Interviewer: The target is a methylated-DNA-[protein]-cysteine S-methyltransferase DNA binding domain-containing protein: MSTVPTPASLEYAEAVHRLAALVPPGAVLSYGDVAELLGSGGPRQAGKAMTSSPSATPWWRIIRADGTLPPDLAEQGNTAWKTEGTPRKGQRVDMSQARWQPDDAQWEQIQSLKAALQASYLSPTDDQL

The starting design is a 63-residue minibinder: MSGLTEEQRRLLEEFPEHLREYLRNRFAWMKEFGPDSEEERERMLRDIAVNAARDFLEEVRRR

Computed backbone of the complex, before any changes:
Amino acid sequence: MSTVPTPASLEYAEAVHRLAALVPPGAVLSYGDVAELLGSGGPRQAGKAMTSSPSATPWWRIIRADGTLPPDLAEQGNTAWKTEGTPRKGQRVDMSQARWQPDDAQWEQIQSLKAALQASYLSPTDDQL
Amino acid sequence: MSGLTEEQRRLLEEFPEHLREYLRNRFAWMKEFGPDSEEERERMLRDIAVNAARDFLEEVRRR
Repeated sequence: MSTVPTPASLEYAEAVHRLAALVPPGAVLSYGDVAELLGSGGPRQAGKAMTSSPSATPWWRIIRADGTLPPDLAEQGNTAWKTEGTPRKGQRVDMSQARWQPDDAQWEQIQSLKAALQASYLSPTDDQL
Repeated sequence: MSGLTEEQRRLLEEFPEHLREYLRNRFAWMKEFGPDSEEERERMLRDIAVNAARDFLEEVRRR
């Protein structure tokens, strides 16, 4: 069991990808939850970041606030949720039960991501467009 | 006019099915969270392509 060390700084999309990889089986976050935990961006920016996530990223654990995924991914999502025992209400994740509750060690990992993201803002590339 | 060379066709035939599913998956995400500008569209496509190429190269190295 090992974790990948957090670099000194991270771009927003990478921070989203790493946070998504921390969500355990059976739990989920909404796009808004991601932005809130990282202290930056909003649900749309977090959702956009998922378009560039690596193949190993557990994309079915990052979902809309209403417990759904984009329509073209709904069937795959339901299969994954069923396999992982994710609490569901009909064809949707039951967000009140499934929303990830990080433990102390997981929370420390989240704080490391936030810090690395903030470090990128202190030394920005010239890509404010 | 031919759309593909023989070399291009062979590479596509050998492209792992899981990488094809990755692309379909990420295009579905891009459809949901579509770009707000041409610059953003190019960035999204570039990032998807880079990830797919990286996964392909890792698959080739394992062989």

How does it sit?

Designer: Every structure and outcome here is computed, with no experimental confirmation. The binder's first helix lies across target Thr51, Trp59 and Leu73 and reaches the loop at Ser53. The binder's own loop meets target Arg44 and Lys48, and its second helix runs from target Lys48 to Ser55.

Interviewer: Suppose I claim Y22F+E40I makes a better binder. Agree or disagree?

Designer: Disagree; it is predicted to bind far worse. Binder Tyr22 hydrogen-bonds to the target's Ser53 backbone, and binder Glu40 pairs with target Lys48. The substitutions remove a hydroxyl and a negative charge, and no reliable pose remains. Either loss could be responsible.

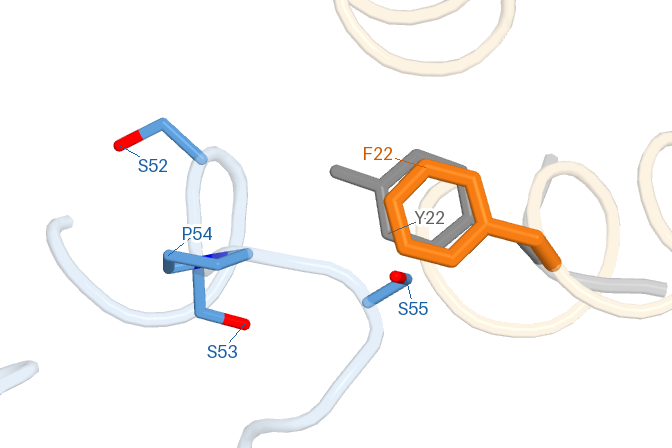
Y22F beside target Ser53 and Ser55, with the old side chain gray, the new one orange and target residues blue. These views use one predicted model apiece and draw its polar contacts as dashes; some don't hold up in repeat predictions, and the text doesn't count them.

Interviewer: Characterise the outcome of F33Y+I48Y.

Designer: Greatly impaired predicted binding, with no settled placement. Binder Phe33 nestles against target Tyr31, Arg44, Gly47 and Lys48, while binder Ile48 grazes target Thr51. Either larger side chain might crowd the interface.

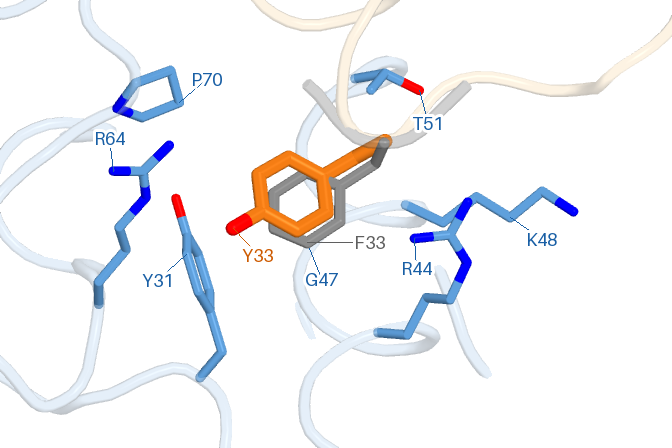
F33Y among target Tyr31, Arg44, Gly47 and Lys48.

Interviewer: Is R26G+E32R an improvement?

Designer: No, a large predicted regression, and the pose becomes uncertain. Glycine removes the binder's Arg26 side chain, which hydrogen-bonds to target Ser53 and Pro54. Binder Glu32 forms a salt bridge with target Arg64, so arginine there probably brings repulsion.

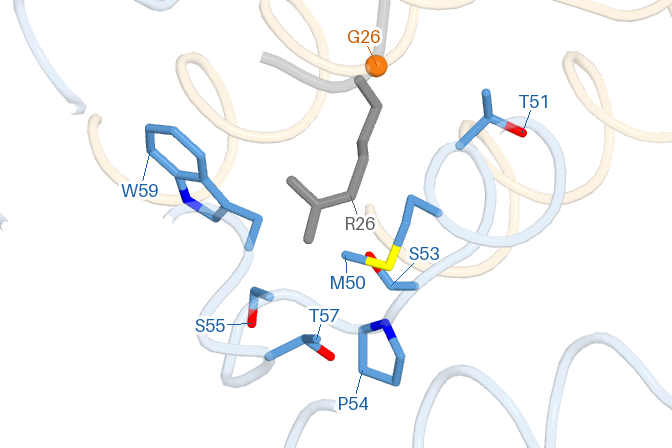
R26G laid onto the starting pose, near target Thr51, Ser53 and Pro54.

Interviewer: Would W29I+G34P disrupt binding?

Designer: No, it enhances predicted binding and becomes the parent, the design later steps build on. Binder Ile29 keeps tryptophan's packing against target Met50, Thr51 and Leu73 but gives up Tyr31, Trp59 and Leu69. Binder Pro34 retains the backbone hydrogen bond to target Arg44. Isoleucine may fit more easily, or proline may stiffen the loop; their effects aren't separated.

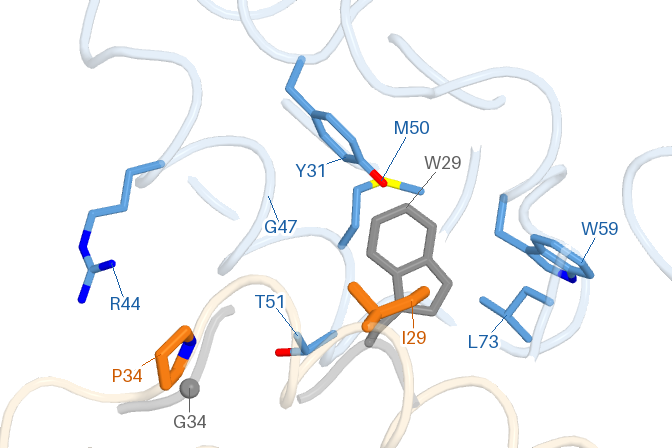
W29I+G34P with target Arg44, Met50, Thr51 and Leu73.

Interviewer: Does it bind better with R26L+F33I?

Designer: No, far worse in the prediction, with no dependable pose. Leucine cannot supply binder Arg26's side-chain hydrogen bonds, and branched isoleucine may fit poorly where binder Phe33's flat ring covers target Gly47.

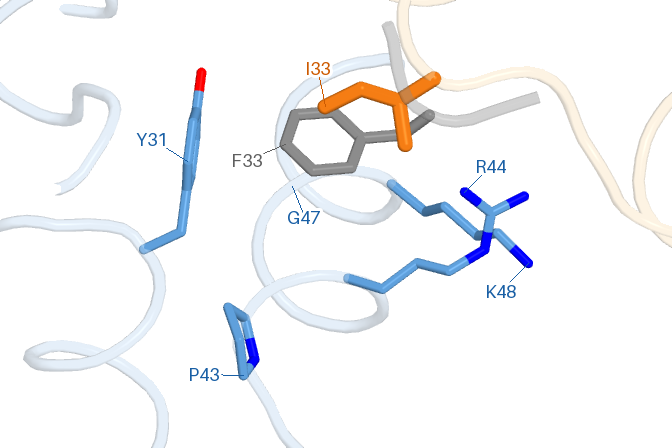
F33I beside target Arg44, Gly47 and Lys48.

Interviewer: Claim: Y22T+P34W beats the parent. Agree?

Designer: Disagree; modelled binding is much worse and the placement unresolved. Threonine is probably too short for binder Tyr22's bond to target Ser53. Tryptophan replaces the binder loop's constrained proline with bulk beside target Arg44.

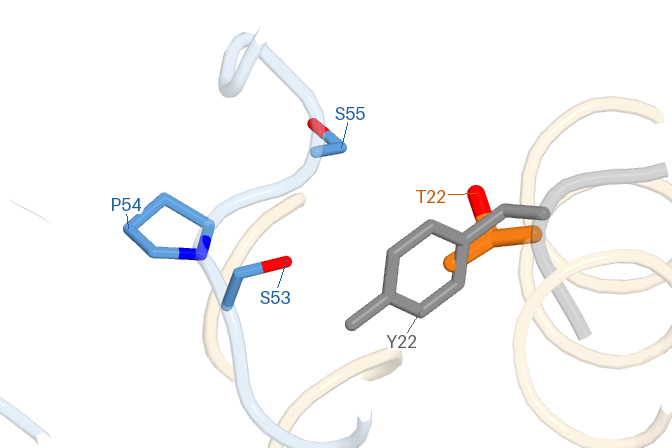
Y22T beside target Ser53, Pro54 and Ser55.

Interviewer: How would you characterise M44T+V50E?

Designer: Improved predicted binding, so both second-helix substitutions join the parent. Binder Met44 touches target Lys48 and Thr51, whereas the smaller threonine keeps only Thr51. Binder position 50 makes no lasting contact either way, and binder Asn25 loses its packing against target Leu73. These contacts don't explain the gain.

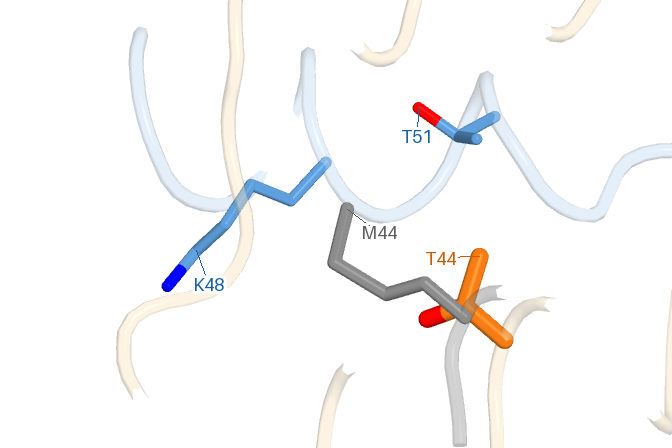
M44T with target Lys48 and Thr51.

Interviewer: Does K31R+R41A represent an improvement?

Designer: No; predicted binding is neither better nor worse, so the parent stays. Arginine at binder position 31 preserves the positive charge and the salt bridge to target Asp72. Binder position 41 has no steady target partner before or after.

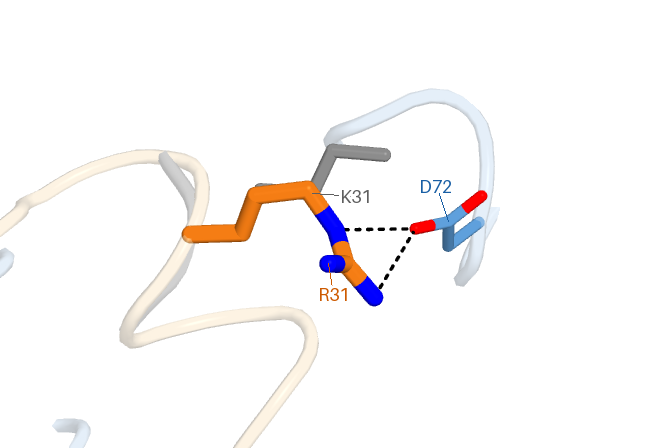
K31R beside target Asp72.

Interviewer: Would M30D+D47Q disrupt binding?

Designer: No, predicted binding looks undisturbed, and the parent stands. Binder position 30 still rests against target Thr51, and binder position 47 against target Ser52. Those small hydroxyl-bearing partners plausibly tolerate polar neighbours.

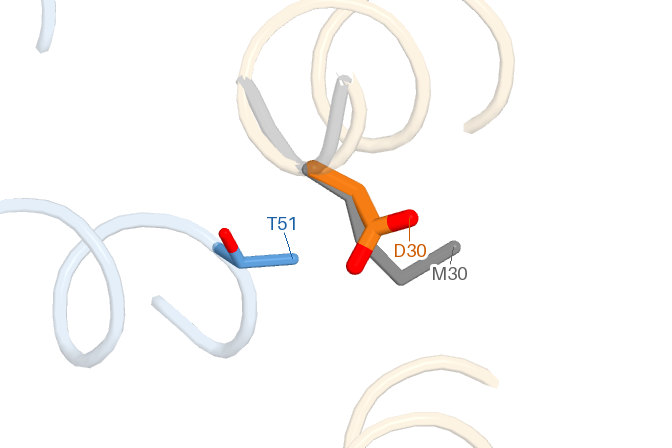
M30D beside target Thr51.

Interviewer: Is binding better with R24L+K31R?

Designer: No, it is predicted to be about the same, and neither is kept. Binder Arg31 again pairs with target Asp72, while neither arginine nor leucine at binder position 24 consistently engages the target.

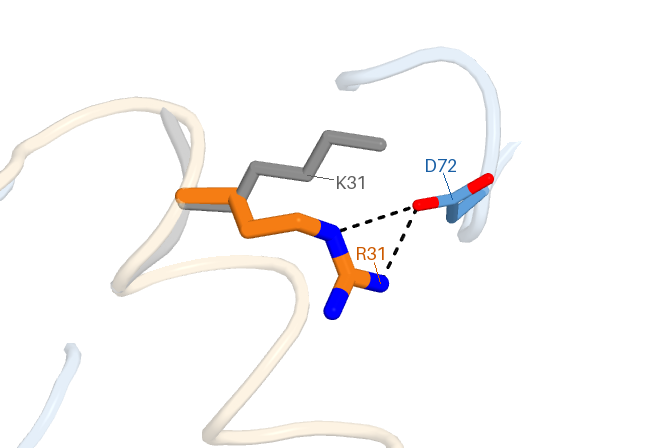
K31R with target Asp72.

Interviewer: Say M30S+P34Q makes a better binder. Do you agree?

Designer: I disagree; it is expected to bind worse. Binder Ser30 only brushes target Thr51, where methionine packs against it. In this parent, binder Pro34 just skims target Arg44 and Lys48, and glutamine restores the backbone hydrogen bond to Arg44. Lost packing or a looser loop may outweigh that bond.

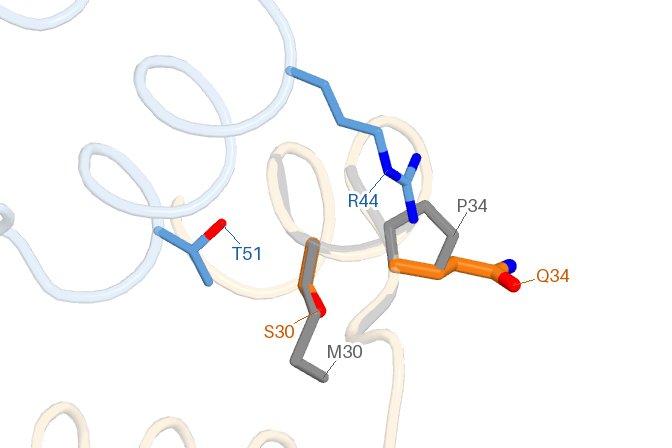
M30S+P34Q with target Thr51 and Arg44.

Interviewer: Characterise the effect of A28Y+F33K.

Designer: Severely impaired binding in the prediction, without a trustworthy pose. Binder Ala28 sits against target Leu73, where tyrosine may not fit. Lysine replaces binder Phe33's ring with a positive charge near target Arg44 and Lys48, probably inviting repulsion.

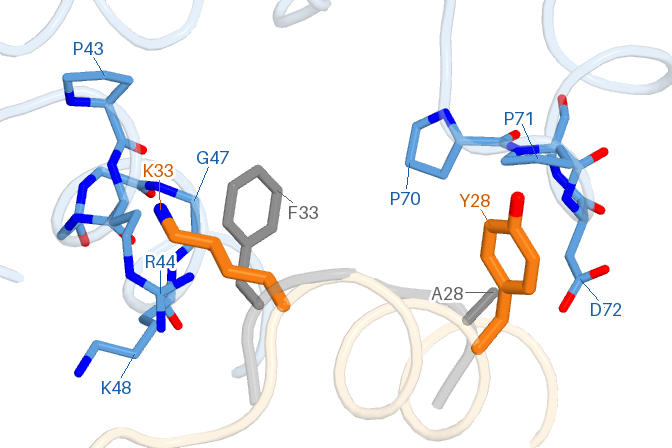
A28Y+F33K laid onto the parent's pose, near target Arg44, Lys48 and Leu73.

Interviewer: Is Y22N+R26W an improvement?

Designer: No, a large computed regression. Binder Asn22 still touches target Ser55 but loses the bond to Ser53. Binder Trp26 merely grazes target Thr51 and Ser53, without arginine's hydrogen bonds, and binder Thr44 loses contact with target Thr51. This suggests bulk cannot replace hydrogen bonding to the target's loop.

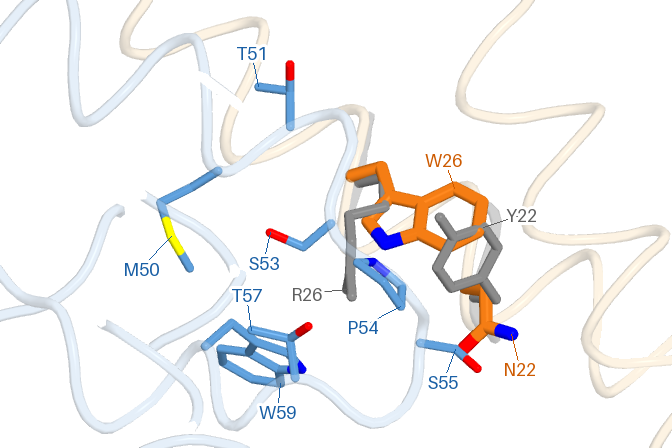
Y22N+R26W near target Thr51, Ser53, Pro54 and Ser55.

Interviewer: Would I29S+D36W disrupt binding?

Designer: Yes, predicted binding is badly disrupted, and no clear pose emerges. Serine offers little to replace binder Ile29's hydrophobic packing against target Met50 and Leu73. Tryptophan removes the charge through which binder Asp36 bridges target Arg44 and Lys48.

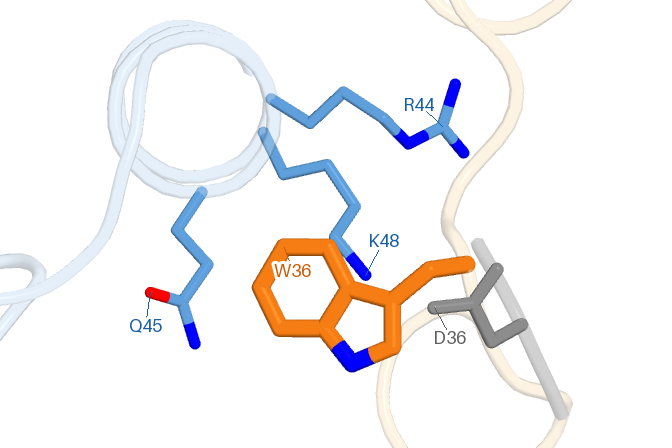
D36W laid onto the parent's pose, near target Arg44 and Lys48.

Interviewer: Does it bind better with R24L+I29M?

Designer: No, about the same as modelled, so the parent remains. Binder Met29 keeps isoleucine's contacts and adds target Trp59, binder Asn25 gains a hydrogen bond to target Gln76, and binder position 24 stays uninvolved. Extra contacts need not improve a prediction.

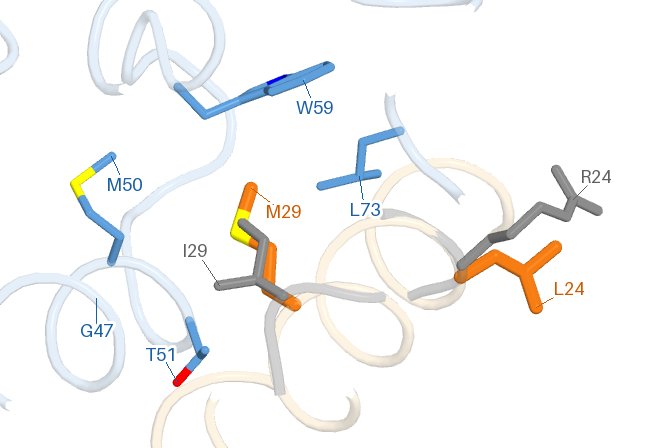
R24L+I29M with target Met50, Thr51, Trp59 and Leu73.

Interviewer: Claim: N25D+R26E betters the parent. Agree or disagree?

Designer: Disagree; predicted binding is far worse, with no convincing placement. Aspartate puts a charge where binder Asn25 meets target Trp59. Glutamate cannot donate binder Arg26's hydrogen bonds, and probably suits the target loop's backbone oxygens poorly.

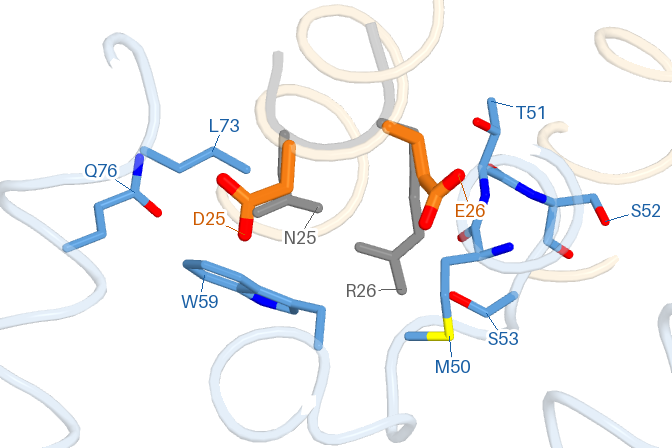
N25D+R26E laid onto the parent's pose, near target Thr51, Ser53 and Trp59.

Interviewer: Which design comes out best?

Designer: The one carrying W29I+G34P+M44T+V50E, predicted to bind far better than the start, with a confidently modelled interface: MSGLTEEQRRLLEEFPEHLREYLRNRFAIMKEFPPDSEEERERTLRDIAENAARDFLEEVRRR

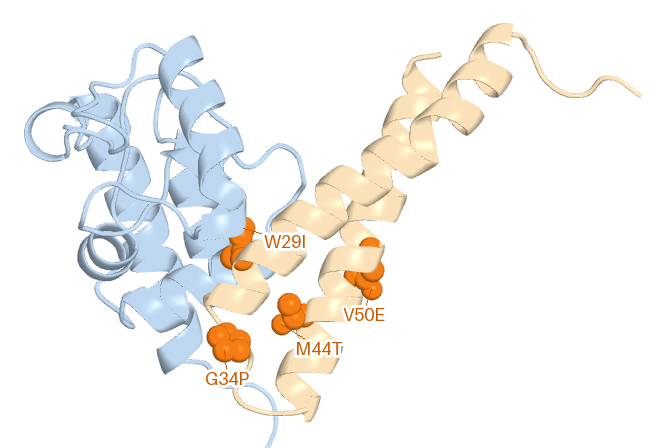
The final complex, with the target pale blue, the binder pale orange and the substituted side chains as orange spheres.

Interviewer: What does this target want from a binder?

Designer: The predictions favor hydrogen-bond donors, binder Tyr22 and Arg26, at the target's Ser53 loop, and binder Phe33's ring over target Gly47. Binder position 29 suits a hydrophobic side chain, isoleucine or methionine, against target Met50 and Leu73. They also favor complementary charges: binder Asp36 and Glu40 at the target's Arg44 and Lys48 patch, binder Glu32 at target Arg64, and lysine or arginine at binder position 31 for target Asp72.

They support keeping binder Pro34, Thr44 and Glu50, and avoiding stripped hydrogen bonds, reversed interface charges or extra bulk at binder positions 28 and 34. Every step pairs two substitutions, so each single-position preference remains an inference.